User: The target is the copper chaperone CopZ from Bacteroides. What chemical problem does its surface pose for this nanobody?

Target sequence: MKTKLILSVFAIFFAINTVSAKEIKSLTLKVEDMMCEIHEAKITNMLRFEKGVKEIKTDVPSRIVIIKYDAEKNTPEKLIKSFEKVKCTAVLVPDTTEKKTDK

Starting nanobody: EVQLVESGGGLVQPGRSLTLSCAASGFTFSEYDMGWYRQAPGKQRELVAAISSIGANYADSVKGRFTISRDNAKNSIYLQMNSLRPEDTALYYCAAVLPGSPWLYWGQGTQVTVSS

Reply: The site mixes acidic, basic and nonpolar side chains across helices and loops, so a binder has to cover greasy patches without burying charges unpaired. The structures and outcomes here are all computed, not measured. Numbering is sequential along each chain, with no antibody scheme, and each variant is compared with the parent sequence, the best design so far.

User: Suppose V97->M is introduced into CDR3. What happens to predicted binding?

Reply: The starting nanobody has no reliable modelled placement, so V97's partners are unknown. Binding is predicted to weaken. The variant cannot be placed reliably either, leaving the cause open.

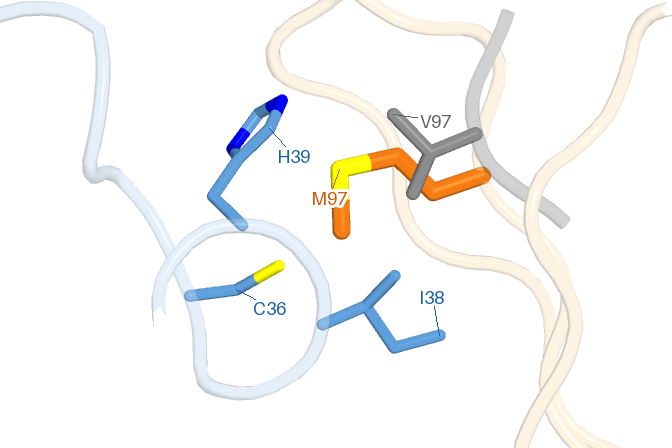
V97->M is shown with the old side chain in gray, the new in orange, and target C36, I38 and H39 in blue. Only one of the repeated predictions is pictured each time, with dashes for its possible hydrogen bonds; the text counts only contacts that most of the models share.

User: Comment on whether L104->Y in CDR3 favours or disfavours binding.

Reply: L104 likewise has no assignable contacts. The edit disfavours predicted binding. Tyrosine is bulkier and more polar, but the docking is too uncertain to blame either property.

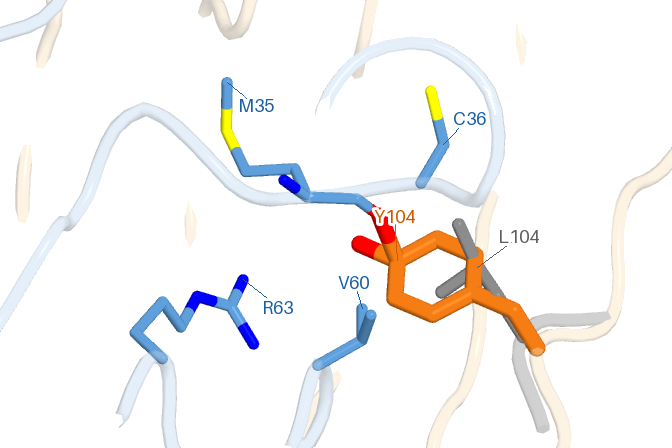
L104->Y appears with target M35, C36, V60 and R63, the old binder laid onto the new pose.

User: What would you expect from S52->R in CDR2?

Reply: S52's partners are undefined. Expect weaker binding, likely. A long cation replaces a small hydroxyl side chain, with no dependable geometry to explain the loss.

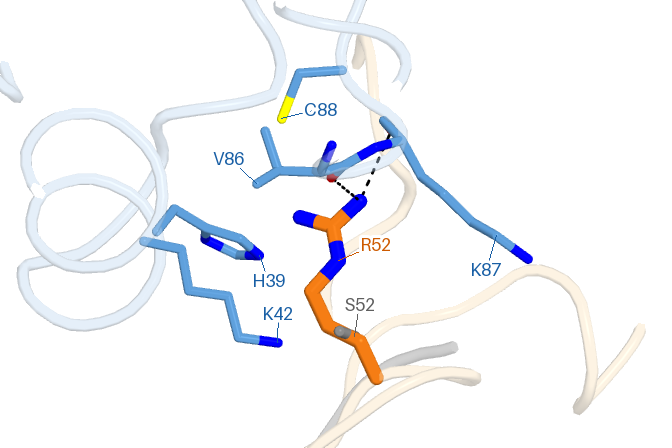
S52->R appears with target H39, K42 and K87, the old binder laid onto the new pose.

User: If the binder carries V97->I, does predicted binding get stronger?

Reply: V97 still has no settled neighbours. No, it is predicted to weaken instead. The placement stays unresolved, though both isoleucine and methionine exceed valine in size, so room may be limited.

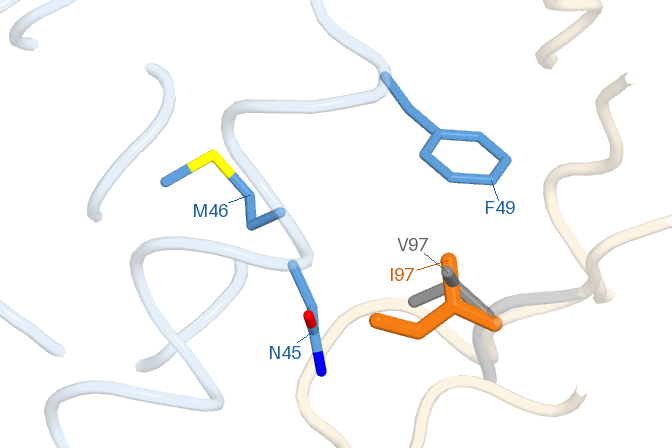
V97->I appears with target N45, M46 and F49, the old binder laid onto the new pose.

User: Suppose N57->Y goes into CDR2. What happens?

Reply: What N57 touches is unclear. Modelled binding weakens. No trustworthy arrangement emerges to show why the ring suits it less.

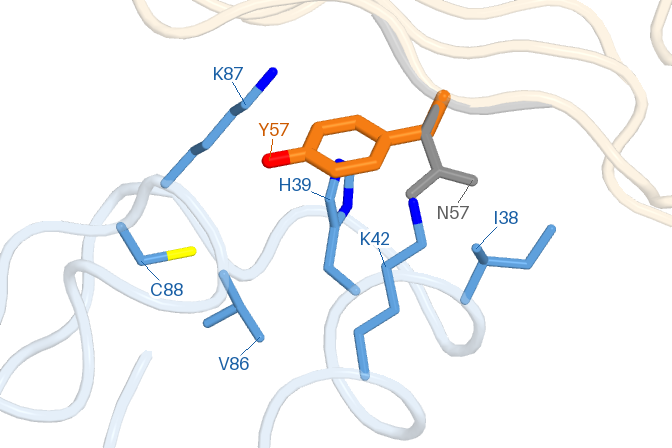
N57->Y appears with target I38, H39, K42 and K87, the old binder laid onto the new pose.

User: Does P99->H in CDR3 favour or disfavour binding?

Reply: P99 cannot be located against the target. The edit disfavours computed binding. Losing proline might loosen the loop, but the complex remains too uncertain to tell.

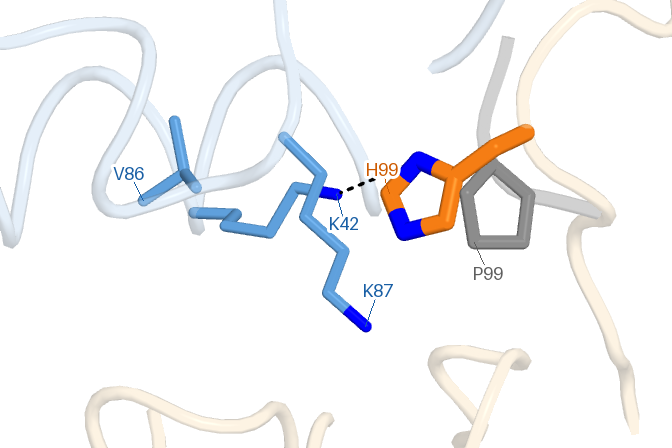
P99->H appears with target K42, V86 and K87, the old binder laid onto the new pose.

User: What would you expect from D33->E in the binder's CDR1?

Reply: Binder D33 has no defined partner in this parent sequence. Expect weaker binding, again without a credible docking. The charge is unchanged, so the extra length may matter. The starting design remains the parent sequence.

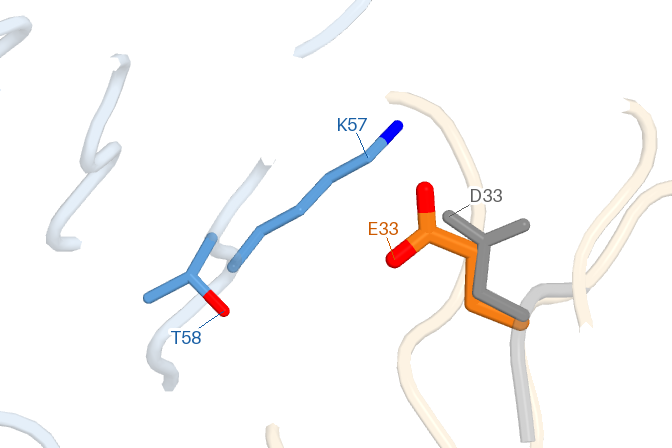
Binder D33->E appears with target K57 and T58, the old binder laid onto the new pose.

User: With S53->D in CDR2, does predicted binding get stronger?

Reply: S53's contacts are unknown. Yes, it is predicted to strengthen. The nanobody now takes a well-defined position, with D53 forming a salt bridge to K42 on a target helix. Pairing that lysine plausibly fixes the orientation. This variant becomes the parent sequence.

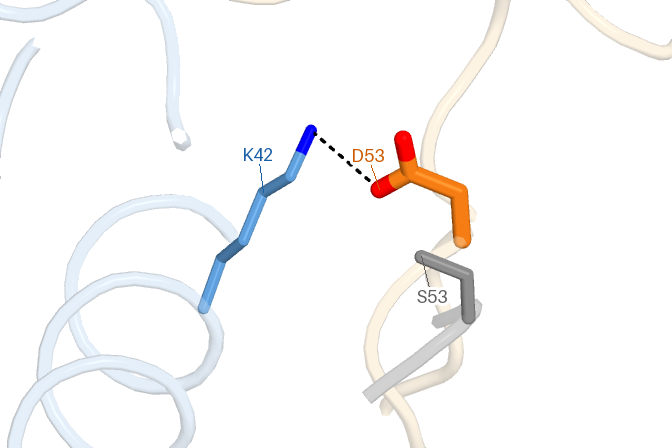
S53->D is shown with target K42.

User: Suppose binder D33->A is introduced. What happens?

Reply: Binder D33 now lies against target K42 and also forms a salt bridge with it. Predicted binding weakens greatly, and the defined placement disappears. The lysine seems to need this carboxylate even with binder D53 present, so aspartate stays.

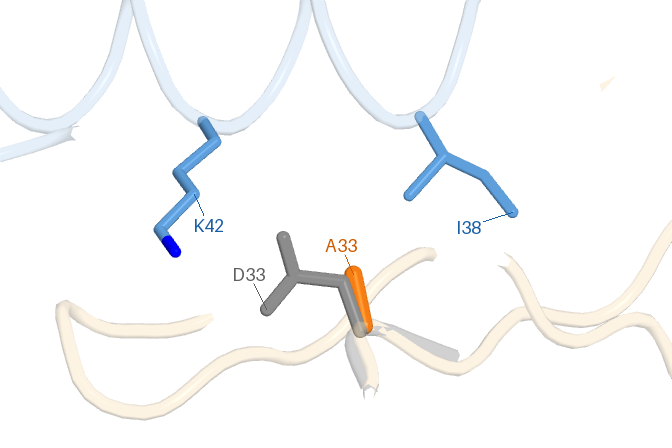
Binder D33->A appears with target I38 and K42, the variant laid onto the earlier design's pose.

User: Comment on whether G100->R in CDR3 favours or disfavours binding.

Reply: G100 only grazes target D33, M35 and H39. The edit strongly favours predicted binding. R100 rests against target D33 and hydrogen-bonds to target T89 and the backbone of K87, although binder N57 stops packing against target N45. Arginine's reach and multiple donors probably let it span these target loops. The edit is carried forward.

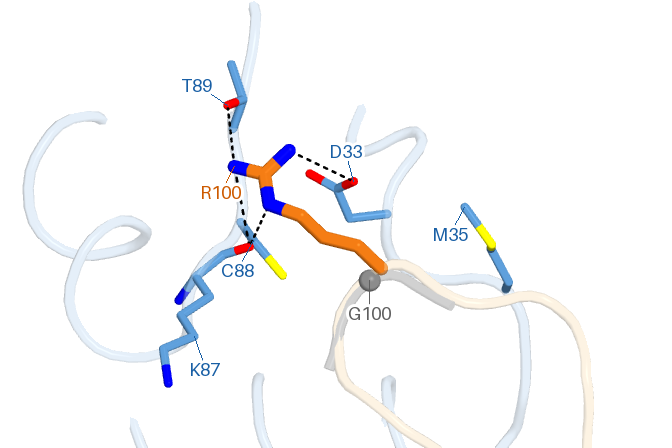
G100->R is shown with target D33, M35, K87, C88 and T89.

User: What would you expect from R100->V?

Reply: R100 holds those contacts with target D33, K87 and T89. Expect much weaker binding. Valine finds no lasting partner and the nanobody shifts. Binder L98, P99 and P102 lose their respective contacts with target H39, K87 and M35, while binder A50 meets target I38 and binder W103 meets M35. Arginine apparently anchors the whole loop, and it stays.

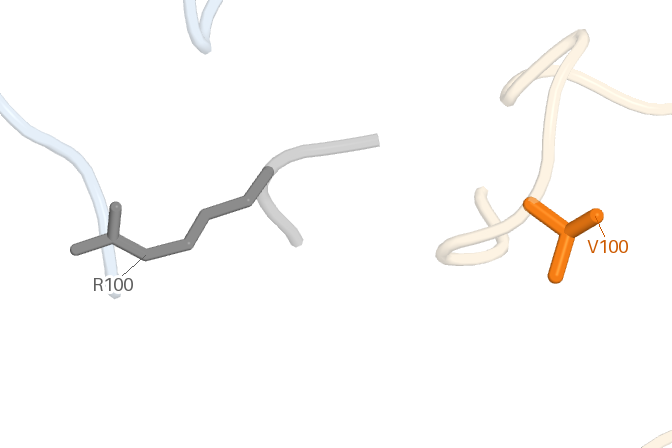
R100->V appears with the old binder laid onto the new pose and no target residue close enough to draw.

User: If CDR2 carries A56->P, does predicted binding get stronger?

Reply: A56 just brushes target N45. No, predicted binding stays about the same. P56 makes a backbone hydrogen bond to N45, and binder N57 settles against that residue again. These contacts don't explain the lack of gain, and the parent sequence is unchanged.

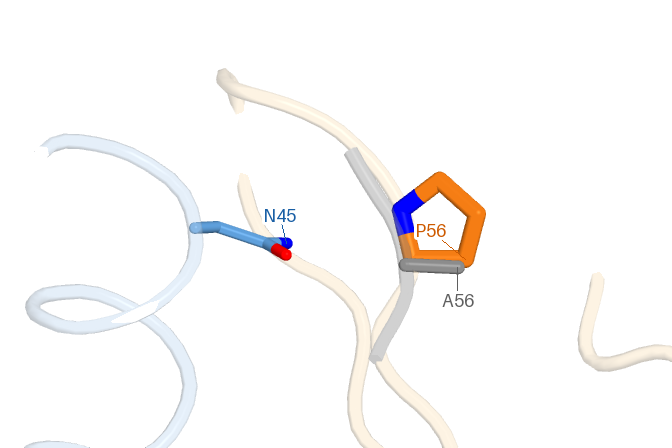
A56->P is shown with target N45.

User: Suppose I54->G is made in CDR2. What happens?

Reply: I54 nestles against target K42, N45 and M46, with a backbone hydrogen bond to N45. Binding is expected to weaken. Glycine keeps that bond but loses the packing, and binder D53 switches its salt bridge from target K42 to K87. Isoleucine's nonpolar bulk probably seats CDR2 on the helix, and it is retained.

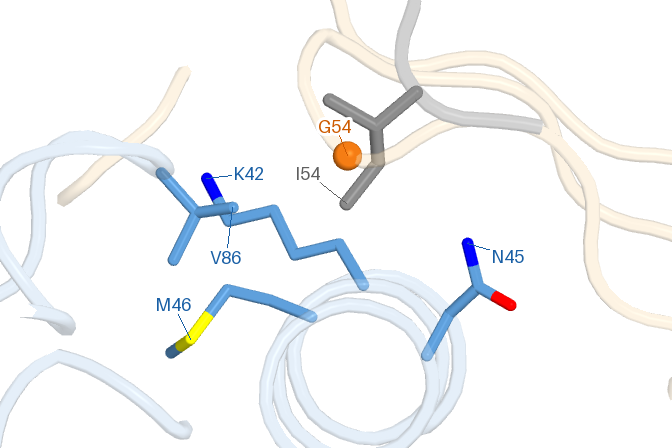
I54->G is shown with target K42, N45, M46 and V86.

User: Does binder D33->I favour or disfavour binding?

Reply: The aspartate contacts target K42 and pairs with its charge. The edit strongly disfavours modelled binding, and no reliable placement survives. Alongside the alanine and glutamate variants, this suggests that both negative charge and short reach matter. Aspartate stays.

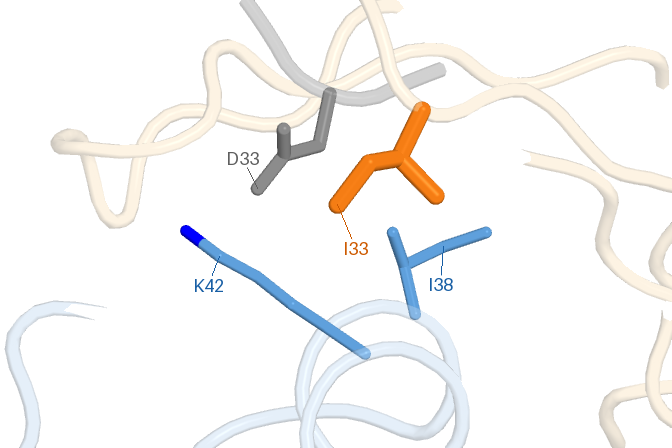
Binder D33->I is shown with target I38 and K42.

User: What would you expect from W103->I in CDR3?

Reply: W103 makes no persistent contact with the target. Expect stronger binding, probably. I103 makes none either, so contacts don't explain the gain, though a smaller residue might help the loop settle. The edit joins the parent sequence.

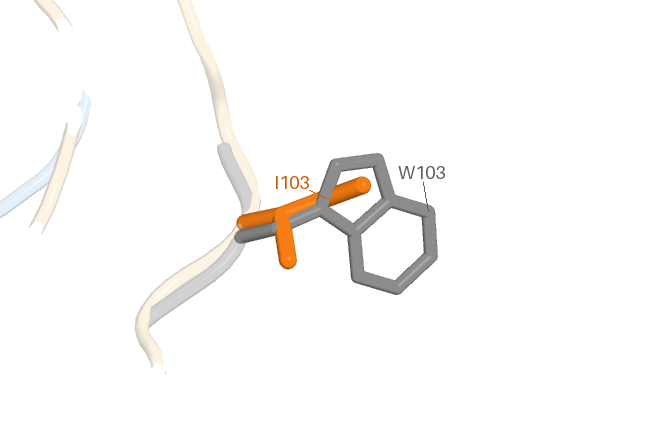
W103->I is shown with no target residue close enough to draw.

User: With P102->Y in CDR3, does predicted binding get stronger?

Reply: P102 leans on target M35. No, it is predicted to weaken sharply instead. Tyrosine also lies against M35, so that contact cannot account for the drop. Proline's compact, rigid ring may maintain the loop's shape, and it is kept.

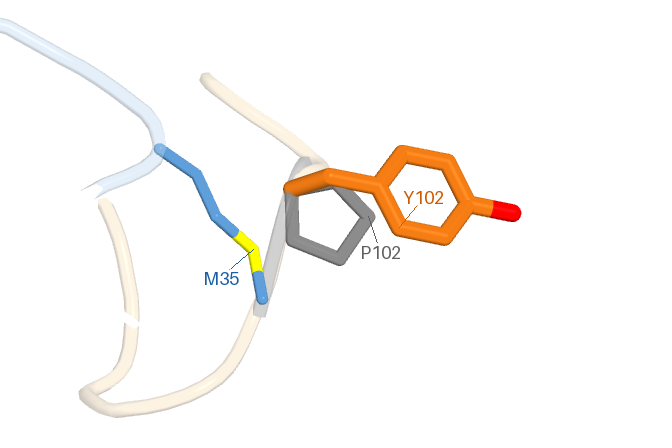
P102->Y is shown with target M35.

User: Which variant ranks highest overall?

Reply: The one combining S53->D, G100->R and W103->I. It has a confidently modelled interface and ranks far above the start in predicted binding.

Its sequence: EVQLVESGGGLVQPGRSLTLSCAASGFTFSEYDMGWYRQAPGKQRELVAAISDIGANYADSVKGRFTISRDNAKNSIYLQMNSLRPEDTALYYCAAVLPRSPILYWGQGTQVTVSS

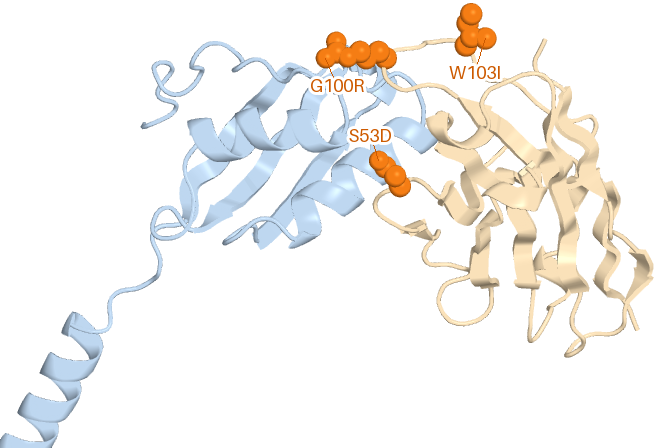
The whole final complex is shown with the target pale blue, the binder pale orange, and side chains that differ from the start as orange spheres.

User: What does this target want from a binder?

Reply: The predictions favour two charged anchors. Aspartates at binder positions 33 and 53 pair with target K42, while nonpolar I54 covers the adjoining helix surface. Arginine at binder position 100 hydrogen-bonds to target T89 and the K87 backbone, and in the top variant also forms a salt bridge with target D33.

Around these, they favour compact or aliphatic CDR3 side chains: V97 against target C36, I38 and H39, P99 against K87, P102 against M35 and L104 against C36. Isoleucine is preferred to tryptophan at binder position 103. In CDR2, small polar S52 and N57 meet target K42 and A41. Framework Y37 and L47 cover target E37 and I38, and binder L98 makes a backbone hydrogen bond to target H39, though no variant probes those three binder positions.

The predictions argue most strongly against removing the charge at binder D33, shortening R100 or putting tyrosine at 102, and also against stripping the side chain from I54. Larger residues at binder positions 33, 52, 57, 97, 99 and 104 are disfavoured too, although that evidence comes from variants whose placement is uncertain.